Side-chain swaps in a nanobody against an EAL domain-containing protein

The target is an EAL domain-containing protein from Pseudomonadota.

Target sequence: MSMAFQPIVDNAKHQIYAYEALVRGPKEEPAGFILNQINDRNRYFFDQAARVTAIRLAAELGLSSSDCQTMLSINFMPNAIYNPKTCIRATIEAAKLYHFDLNRLIFEVAEAEKIVDRNHLMNIIDVYRYHGFTIAL

Starting nanobody, numbered sequentially along the chain: QVQLVESGGGLVQSGDSLRLSCTASGRLSDYFMMGWYRQAPGKRRELVADIFGFGITNYADSVKGRFTISRDNTKDTVYLQMNSLKPEDTAVYYCNAISGDDNRMYWGKGTQVTVSS

Backbone model:
Amino acid sequence: MSMAFQPIVDNAKHQIYAYEALVRGPKEEPAGFILNQINDRNRYFFDQAARVTAIRLAAELGLSSSDCQTMLSINFMPNAIYNPKTCIRATIEAAKLYHFDLNRLIFEVAEAEKIVDRNHLMNIIDVYRYHGFTIAL
Amino acid sequence: QVQLVESGGGLVQSGDSLRLSCTASGRLSDYFMMGWYRQAPGKRRELVADIFGFGITNYADSVKGRFTISRDNTKDTVYLQMNSLKPEDTAVYYCNAISGDDNRMYWGKGTQVTVSS
Repeated sequence: MSMAFQPIVDNAKHQIYAYEALVRGPKEEPAGFILNQINDRNRYFFDQAARVTAIRLAAELGLSSSDCQTMLSINFMPNAIYNPKTCIRATIEAAKLYHFDLNRLIFEVAEAEKIVDRNHLMNIIDVYRYHGFTIAL
Repeated sequence: QVQLVESGGGLVQSGDSLRLSCTASGRLSDYFMMGWYRQAPGKRRELVADIFGFGITNYADSVKGRFTISRDNTKDTVYLQMNSLKPEDTAVYYCNAISGDDNRMYWGKGTQVTVSS
């Protein structure tokens, strides 16, 4: 599994505000190559592996530098998360390993997700913000 | 608690092969990522290769075509076959796994690989 990074531009400042991590196959295959392998049994594992991979690859491209203020946006699947406190452990450990500031991570709800439990979503948002992450809806 | 036990490191000459092994406590299907990292003196720990569910693999560019990662779920073991070794491959090699049960990263103690010219 690999990532492509798409710039998100701040139109007011004409600057790149963030890069969105978009899943790709290991030979840069389109997202469908990976997403077609996802089912109810492995969805959580793919979500978690995507987070770790995005942080690593962004750091290898130099985004983790202390001189860099650009954010990293990672898509996630709220409906696959049972325990948000547990869910972020591997993410926090990857960020530490690659020296990526937690305050520079945005978690964006994937476009295809329908929110079935608003209270659960709010709990996820509260937990993530407590740890310094930004949430985008 | 997860325990990872590495073996297979050693001193070899340039052009030689080594096979590293890492045995995990519990079943490999319970880990969503397993892999090998390496750290040379004065450098940051870097990914060498990882293996993700259903056999999807990634390799660092510096090892593509020379190294192969594989897993044997019947032995709960991950292997790194290292061919055409170079002095630049000299490092401590660490097994890494990420558990689906607790979402934590686990590390082995590391095994030294030294490649002389």

All structures and binding changes here are computed predictions, not laboratory measurements.

1. What does F54->N/N103->L do to the starting nanobody? It is predicted to impair binding severely. Binder F54 rests on target N42 and F46, while binder N103 hydrogen-bonds to target Y44 and Q48. With both replaced, the candidate has no reliable placement, so its new contacts are unknown.

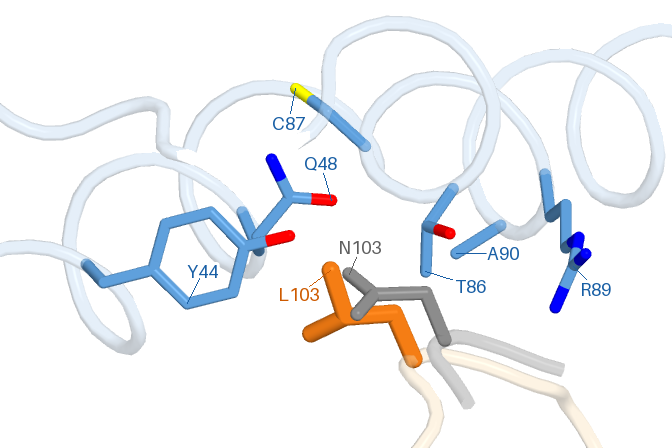
N103->L laid onto the earlier pose near target Y44, Q48 and T86, with the old side chain gray, the new one orange and target residues blue. Only one of the repeated predictions is pictured each time, with dashes for its possible hydrogen bonds; the text goes by what most predictions agree on, which may be fewer bonds.

2. How does D102->Q/N103->I fare in CDR3? The predicted effect is strongly negative. Binder D102 bonds to target R89 through its backbone, which glutamine could also do, but isoleucine cannot reproduce asparagine's side-chain hydrogen bonds. That may matter, though the pose is too uncertain to tell.

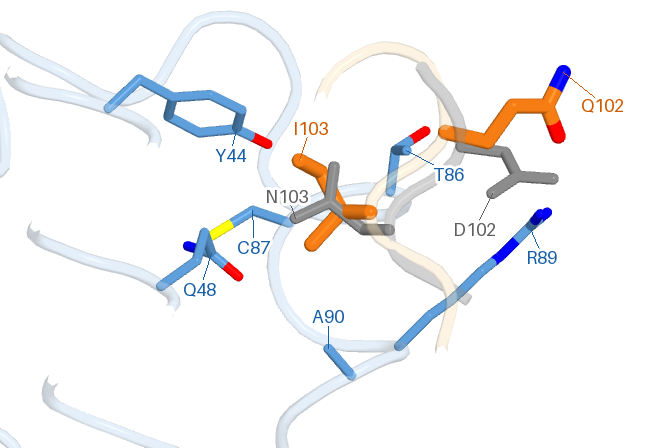
D102->Q/N103->I beside target Y44, Q48, R89 and A90.

3. What about I98->E/N103->Y? This candidate is predicted to bind far more weakly. Binder I98 lies against target V52, a nonpolar neighbor for a charge, and tyrosine is much bulkier than asparagine. Either could explain why no convincing complex emerges.

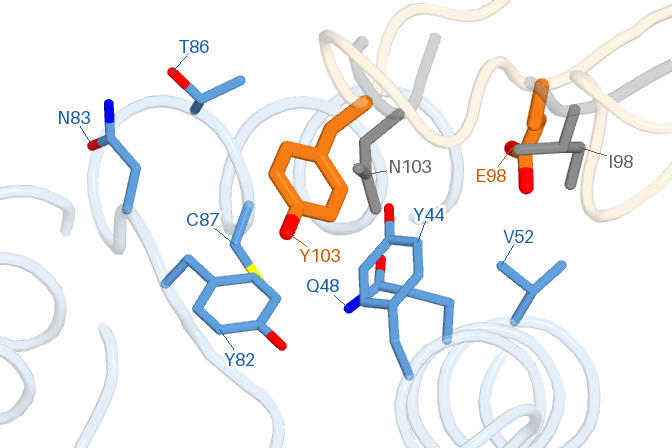
I98->E/N103->Y among target Y44, Q48, V52 and T86.

4. Does S29->D/Y31->F in CDR1 make a difference? It is expected to help, and becomes the running best. Binder S29 only grazes target F45, and Y31 and both replacements lack steady contacts, so direct interactions do not explain the gain. Elsewhere, binder N103 trades its hydrogen bond to target Y44 for bonds to the backbone of target T86 and C87.

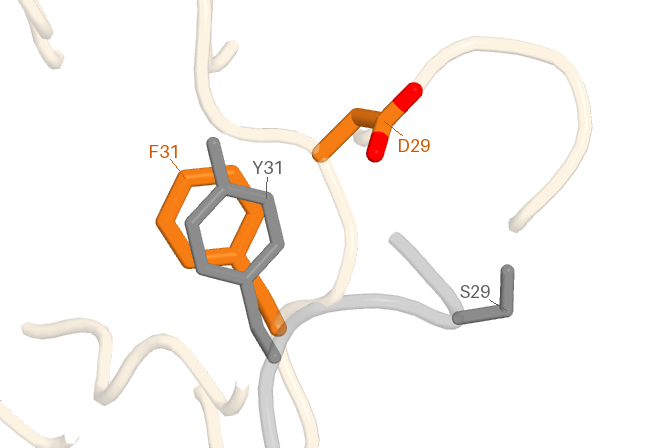
S29->D/Y31->F, with the old binder laid onto the new pose and no target residue close enough to draw.

5. What happens with F52->Y/F54->L in CDR2? The pair is predicted to be very damaging. Binder F52 sits against target M1, F45, F46 and A49; tyrosine keeps only A49 and adds a hydrogen bond to target T53. Binder position 54 keeps target N42 but loses Q37. The new bond may be poor compensation for the lost packing.

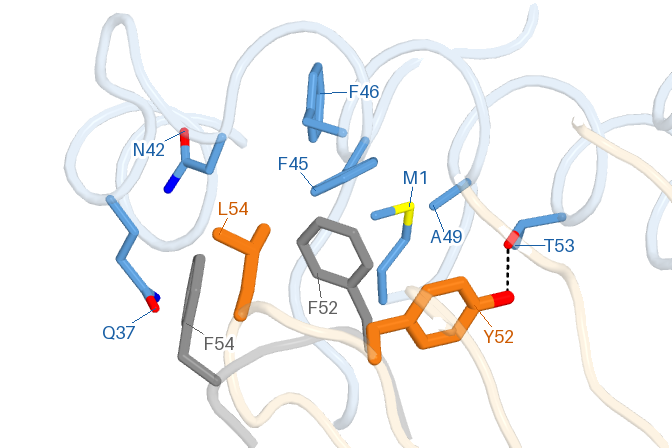
F52->Y/F54->L with target N42, F45, F46, A49 and T53.

6. How does the broader set F32->R/F52->Y/N58->I/N103->L compare? It is expected to hurt badly, and yields no trustworthy pose. Arginine brings a charge where binder F32 meets target F45, Q48 and A49, and leucine removes the polar tip of binder N103. No single swap can be blamed.

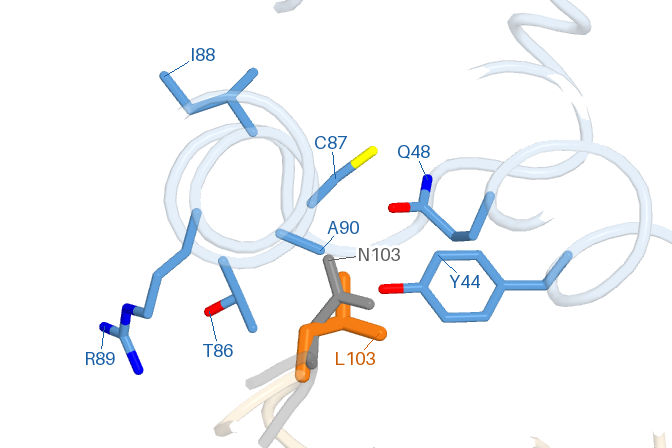
N103->L near target Q48, T86, C87 and A90.

7. What follows from M33->L/N103->G? Predicted binding is much weaker. Binder position 33 loses touch with target A49, and glycine at 103 retains only the backbone hydrogen bond to target A90. Binder F32 and F52 also lose some packing, so the disturbance extends beyond the swapped sites.

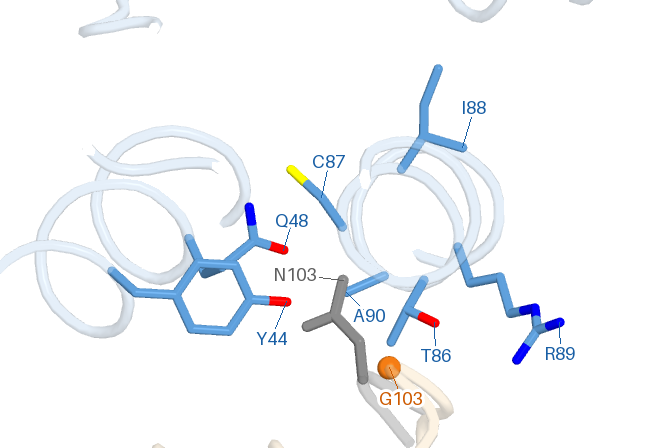
N103->G beside target Q48, T86, C87 and A90.

8. Where does T57->D/R104->N lead? The predicted effect is negative. Binder position 57 stays at the fringe of the interface. Binder R104, despite lying against the like-charged target R89, forms a salt bridge with target E93. Asparagine loses that bridge and scarcely reaches R89, which may outweigh any relief from repulsion.

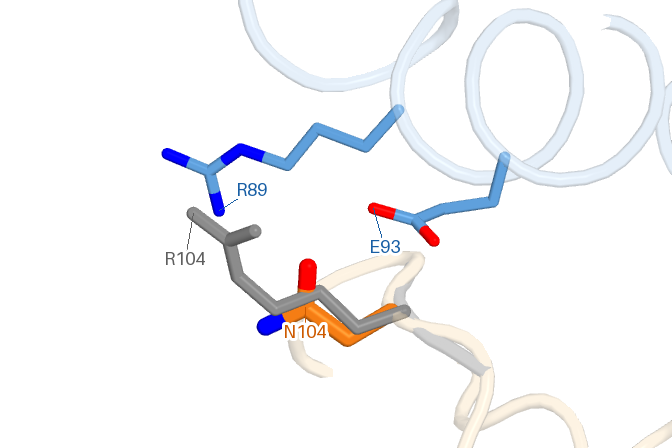
R104->N with target R89 and E93.

9. What comes of the smaller side chains in F52->G/F54->L? They are predicted to impair binding greatly. Glycine gives up all the packing of binder F52 against target M1, F45, F46 and A49, and binder L54 touches only target N42. Uncovering that hydrophobic patch is a plausible cause.

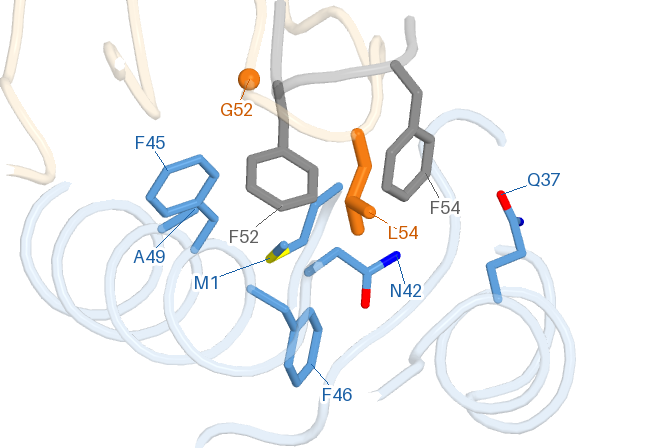
F52->G/F54->L near target M1, N42, F45, F46 and A49.

10. How does G100->Y/N103->T perform? It is expected to hurt considerably. Binder Y100, like the glycine before it, merely brushes target F45. Binder T103 hydrogen-bonds to target Y44, but lacks asparagine's bonds to target Q48 and the backbone of T86 and C87, perhaps because its polar group has less reach.

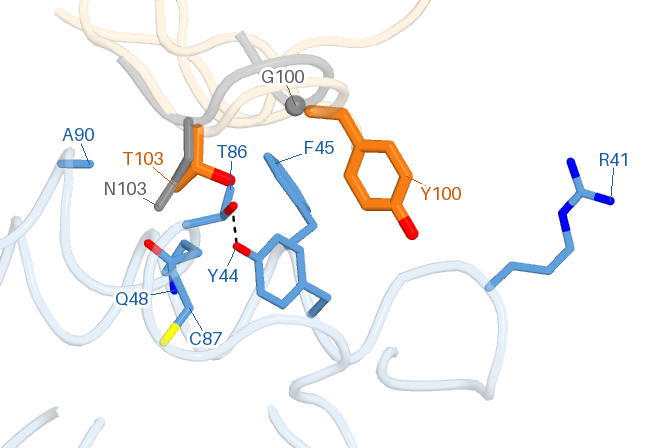
G100->Y/N103->T among target Y44, F45, Q48 and T86.

11. And D102->Y/N103->S? This candidate is predicted to bind much more weakly than the running best. The backbone bond from binder position 102 to target R89 survives. Serine, like threonine, bonds to target Y44 in place of Q48, T86 and C87, suggesting that a hydroxyl is an imperfect substitute for the amide here.

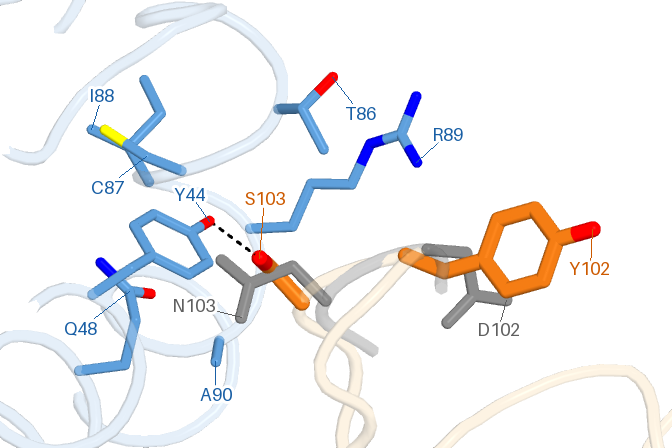
D102->Y/N103->S beside target Y44, Q48, T86, C87 and R89.

12. What is the effect of F52->L/M105->F? It is predicted to be advantageous, and both swaps join the running best. Binder L52 keeps target M1 and A49 while releasing F45 and F46. Binder F105 retains methionine's contacts with target V52, E93 and A94 and adds A90, and binder D50 gains a salt bridge to target R56. The ring may cover the small alanines better, though neither swap is tested alone.

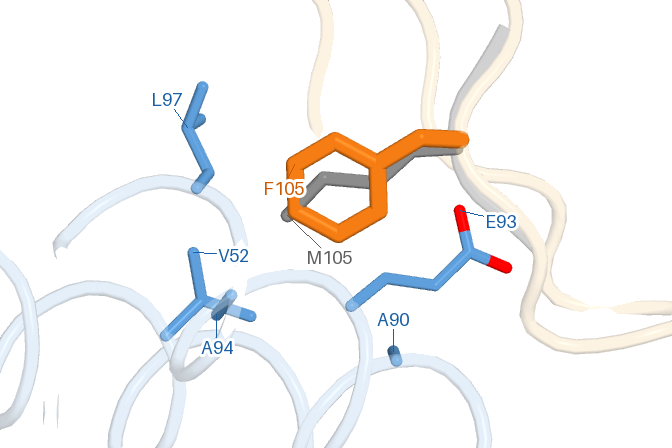
M105->F against target V52, A90, E93, A94 and L97.

13. On this new background, what does F54->I/N103->G do? It is predicted to be tolerated, with no clear change, so the running best stays. Binder position 54 loses target I38 and F46, and G103 keeps only the backbone bond to target A90. Extra packing by binder F32 and F105 may compensate. Given candidate 7, the cost of losing N103 seems to depend on the surrounding residues.

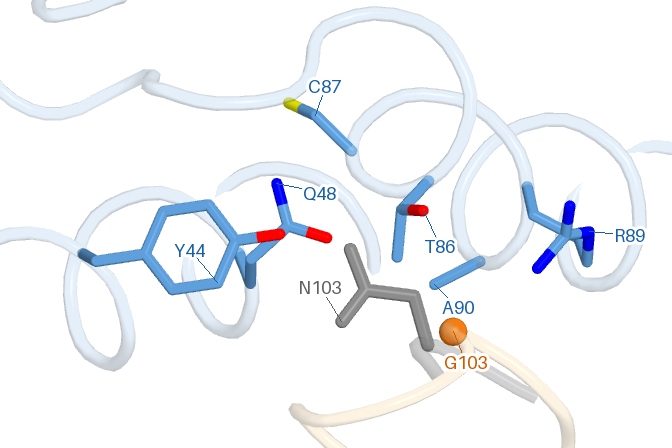
N103->G near target Y44, T86 and A90.

14. How does M34->L/G53->F/I56->S/D101->R turn out? The candidate is predicted to bind more tightly and becomes the running best. Where glycine has no steady contact, binder F53 meets target N42, F45 and F46, plausibly covering the aromatic surface vacated in candidate 12. Binder S56 exchanges isoleucine's packing on target M1, P26 and I34 for a hydrogen bond to the M1 backbone. Binder positions 34 and 101 stay off the interface, but credit belongs to the whole set.

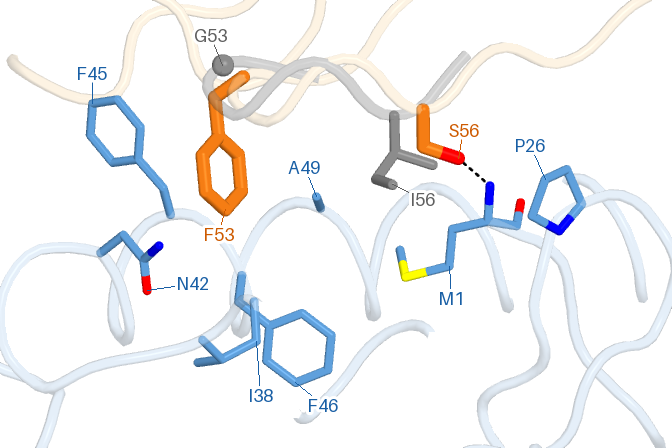
G53->F/I56->S with target M1, P26, N42, F45 and F46.

15. What does F32->Q/N103->Y bring? A large negative effect is predicted. Binder Q32 still touches target F45 and Q48 but loses the nonpolar A49 and V52. Binder Y103 lies against target Y44, Q48, T86 and C87 without asparagine's side-chain hydrogen bonds. Either loss could matter.

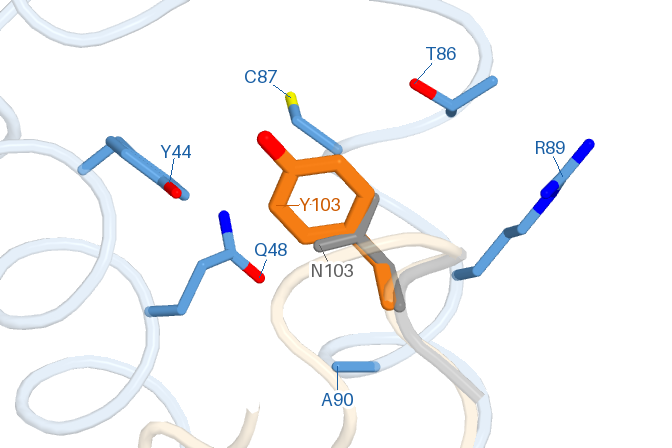
N103->Y among target Y44, Q48, T86 and C87.

16. Does F54->T/N58->W shift the balance? The predicted effect is about neutral, and the running best is unchanged. Binder T54 loses target I34 but hydrogen-bonds to Q37, and binder W58 settles against target P26 and R56. These gains may be offset by losses elsewhere, including the salt bridge between binder D50 and target R56.

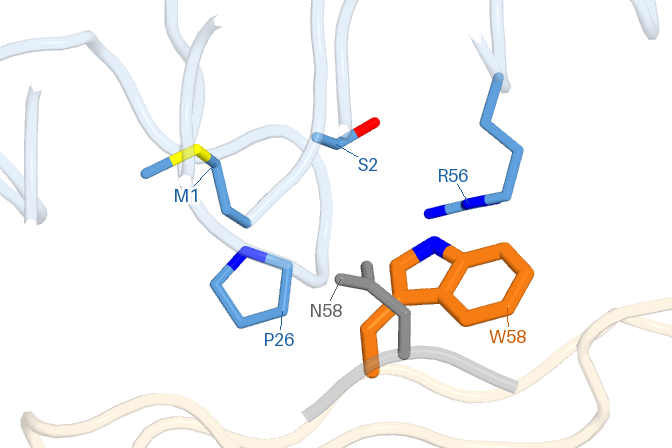
N58->W beside target M1, S2, P26 and R56.

17. What results from D50->E/F105->H? It is predicted to be highly damaging. Glutamate lengthens the side chain that pairs with target R56, and histidine offers a smaller, more polar ring to target A90 and A94. Either might fit poorly, but there is no dependable pose to check.

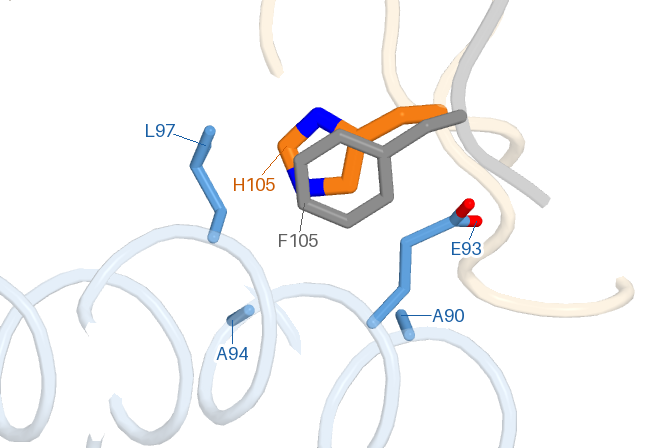
F105->H laid onto the earlier pose near target A90, E93, A94 and L97.

The overall best is candidate 14, which carries S29->D/Y31->F/M34->L/F52->L/G53->F/I56->S/D101->R/M105->F. It has a confidently modelled interface and is predicted to bind far more tightly than the starting nanobody.

Final sequence: QVQLVESGGGLVQSGDSLRLSCTASGRLDDFFMLGWYRQAPGKRRELVADILFFGSTNYADSVKGRFTISRDNTKDTVYLQMNSLKPEDTAVYYCNAISGRDNRFYWGKGTQVTVSS

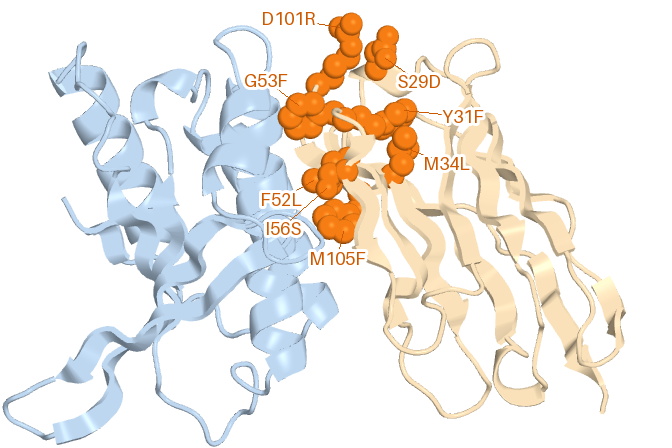
The whole final complex, with the target pale blue, the binder pale orange and side chains that differ from the start as orange spheres.

The predictions favor hydrophobic cover for the target helix bearing F45, F46, A49 and V52, supplied by binder F32, M33, L52, F53 and I98. They also favor a nonpolar side chain at binder 105, phenylalanine in the best design, against target A90 and A94, with binder Y37 and W107 on nearby target L97.

For polar contacts, they favor asparagine at binder 103, bonding around target Y44 and T86, aspartate at binder 50 opposite target R56, and arginine at binder 104 near target R89 and E93. Binder position 54 looks more permissive, since isoleucine and threonine both appear in tolerated candidates.

The predictions disfavor candidates with polar replacements at binder 32, 98 or 105, or with glycine or tyrosine at 52. Replacing binder N103 accompanies a large predicted loss in every case but one, a glycine on the L52 and F105 background. Because every candidate combines swaps, these preferences for individual positions remain inferences.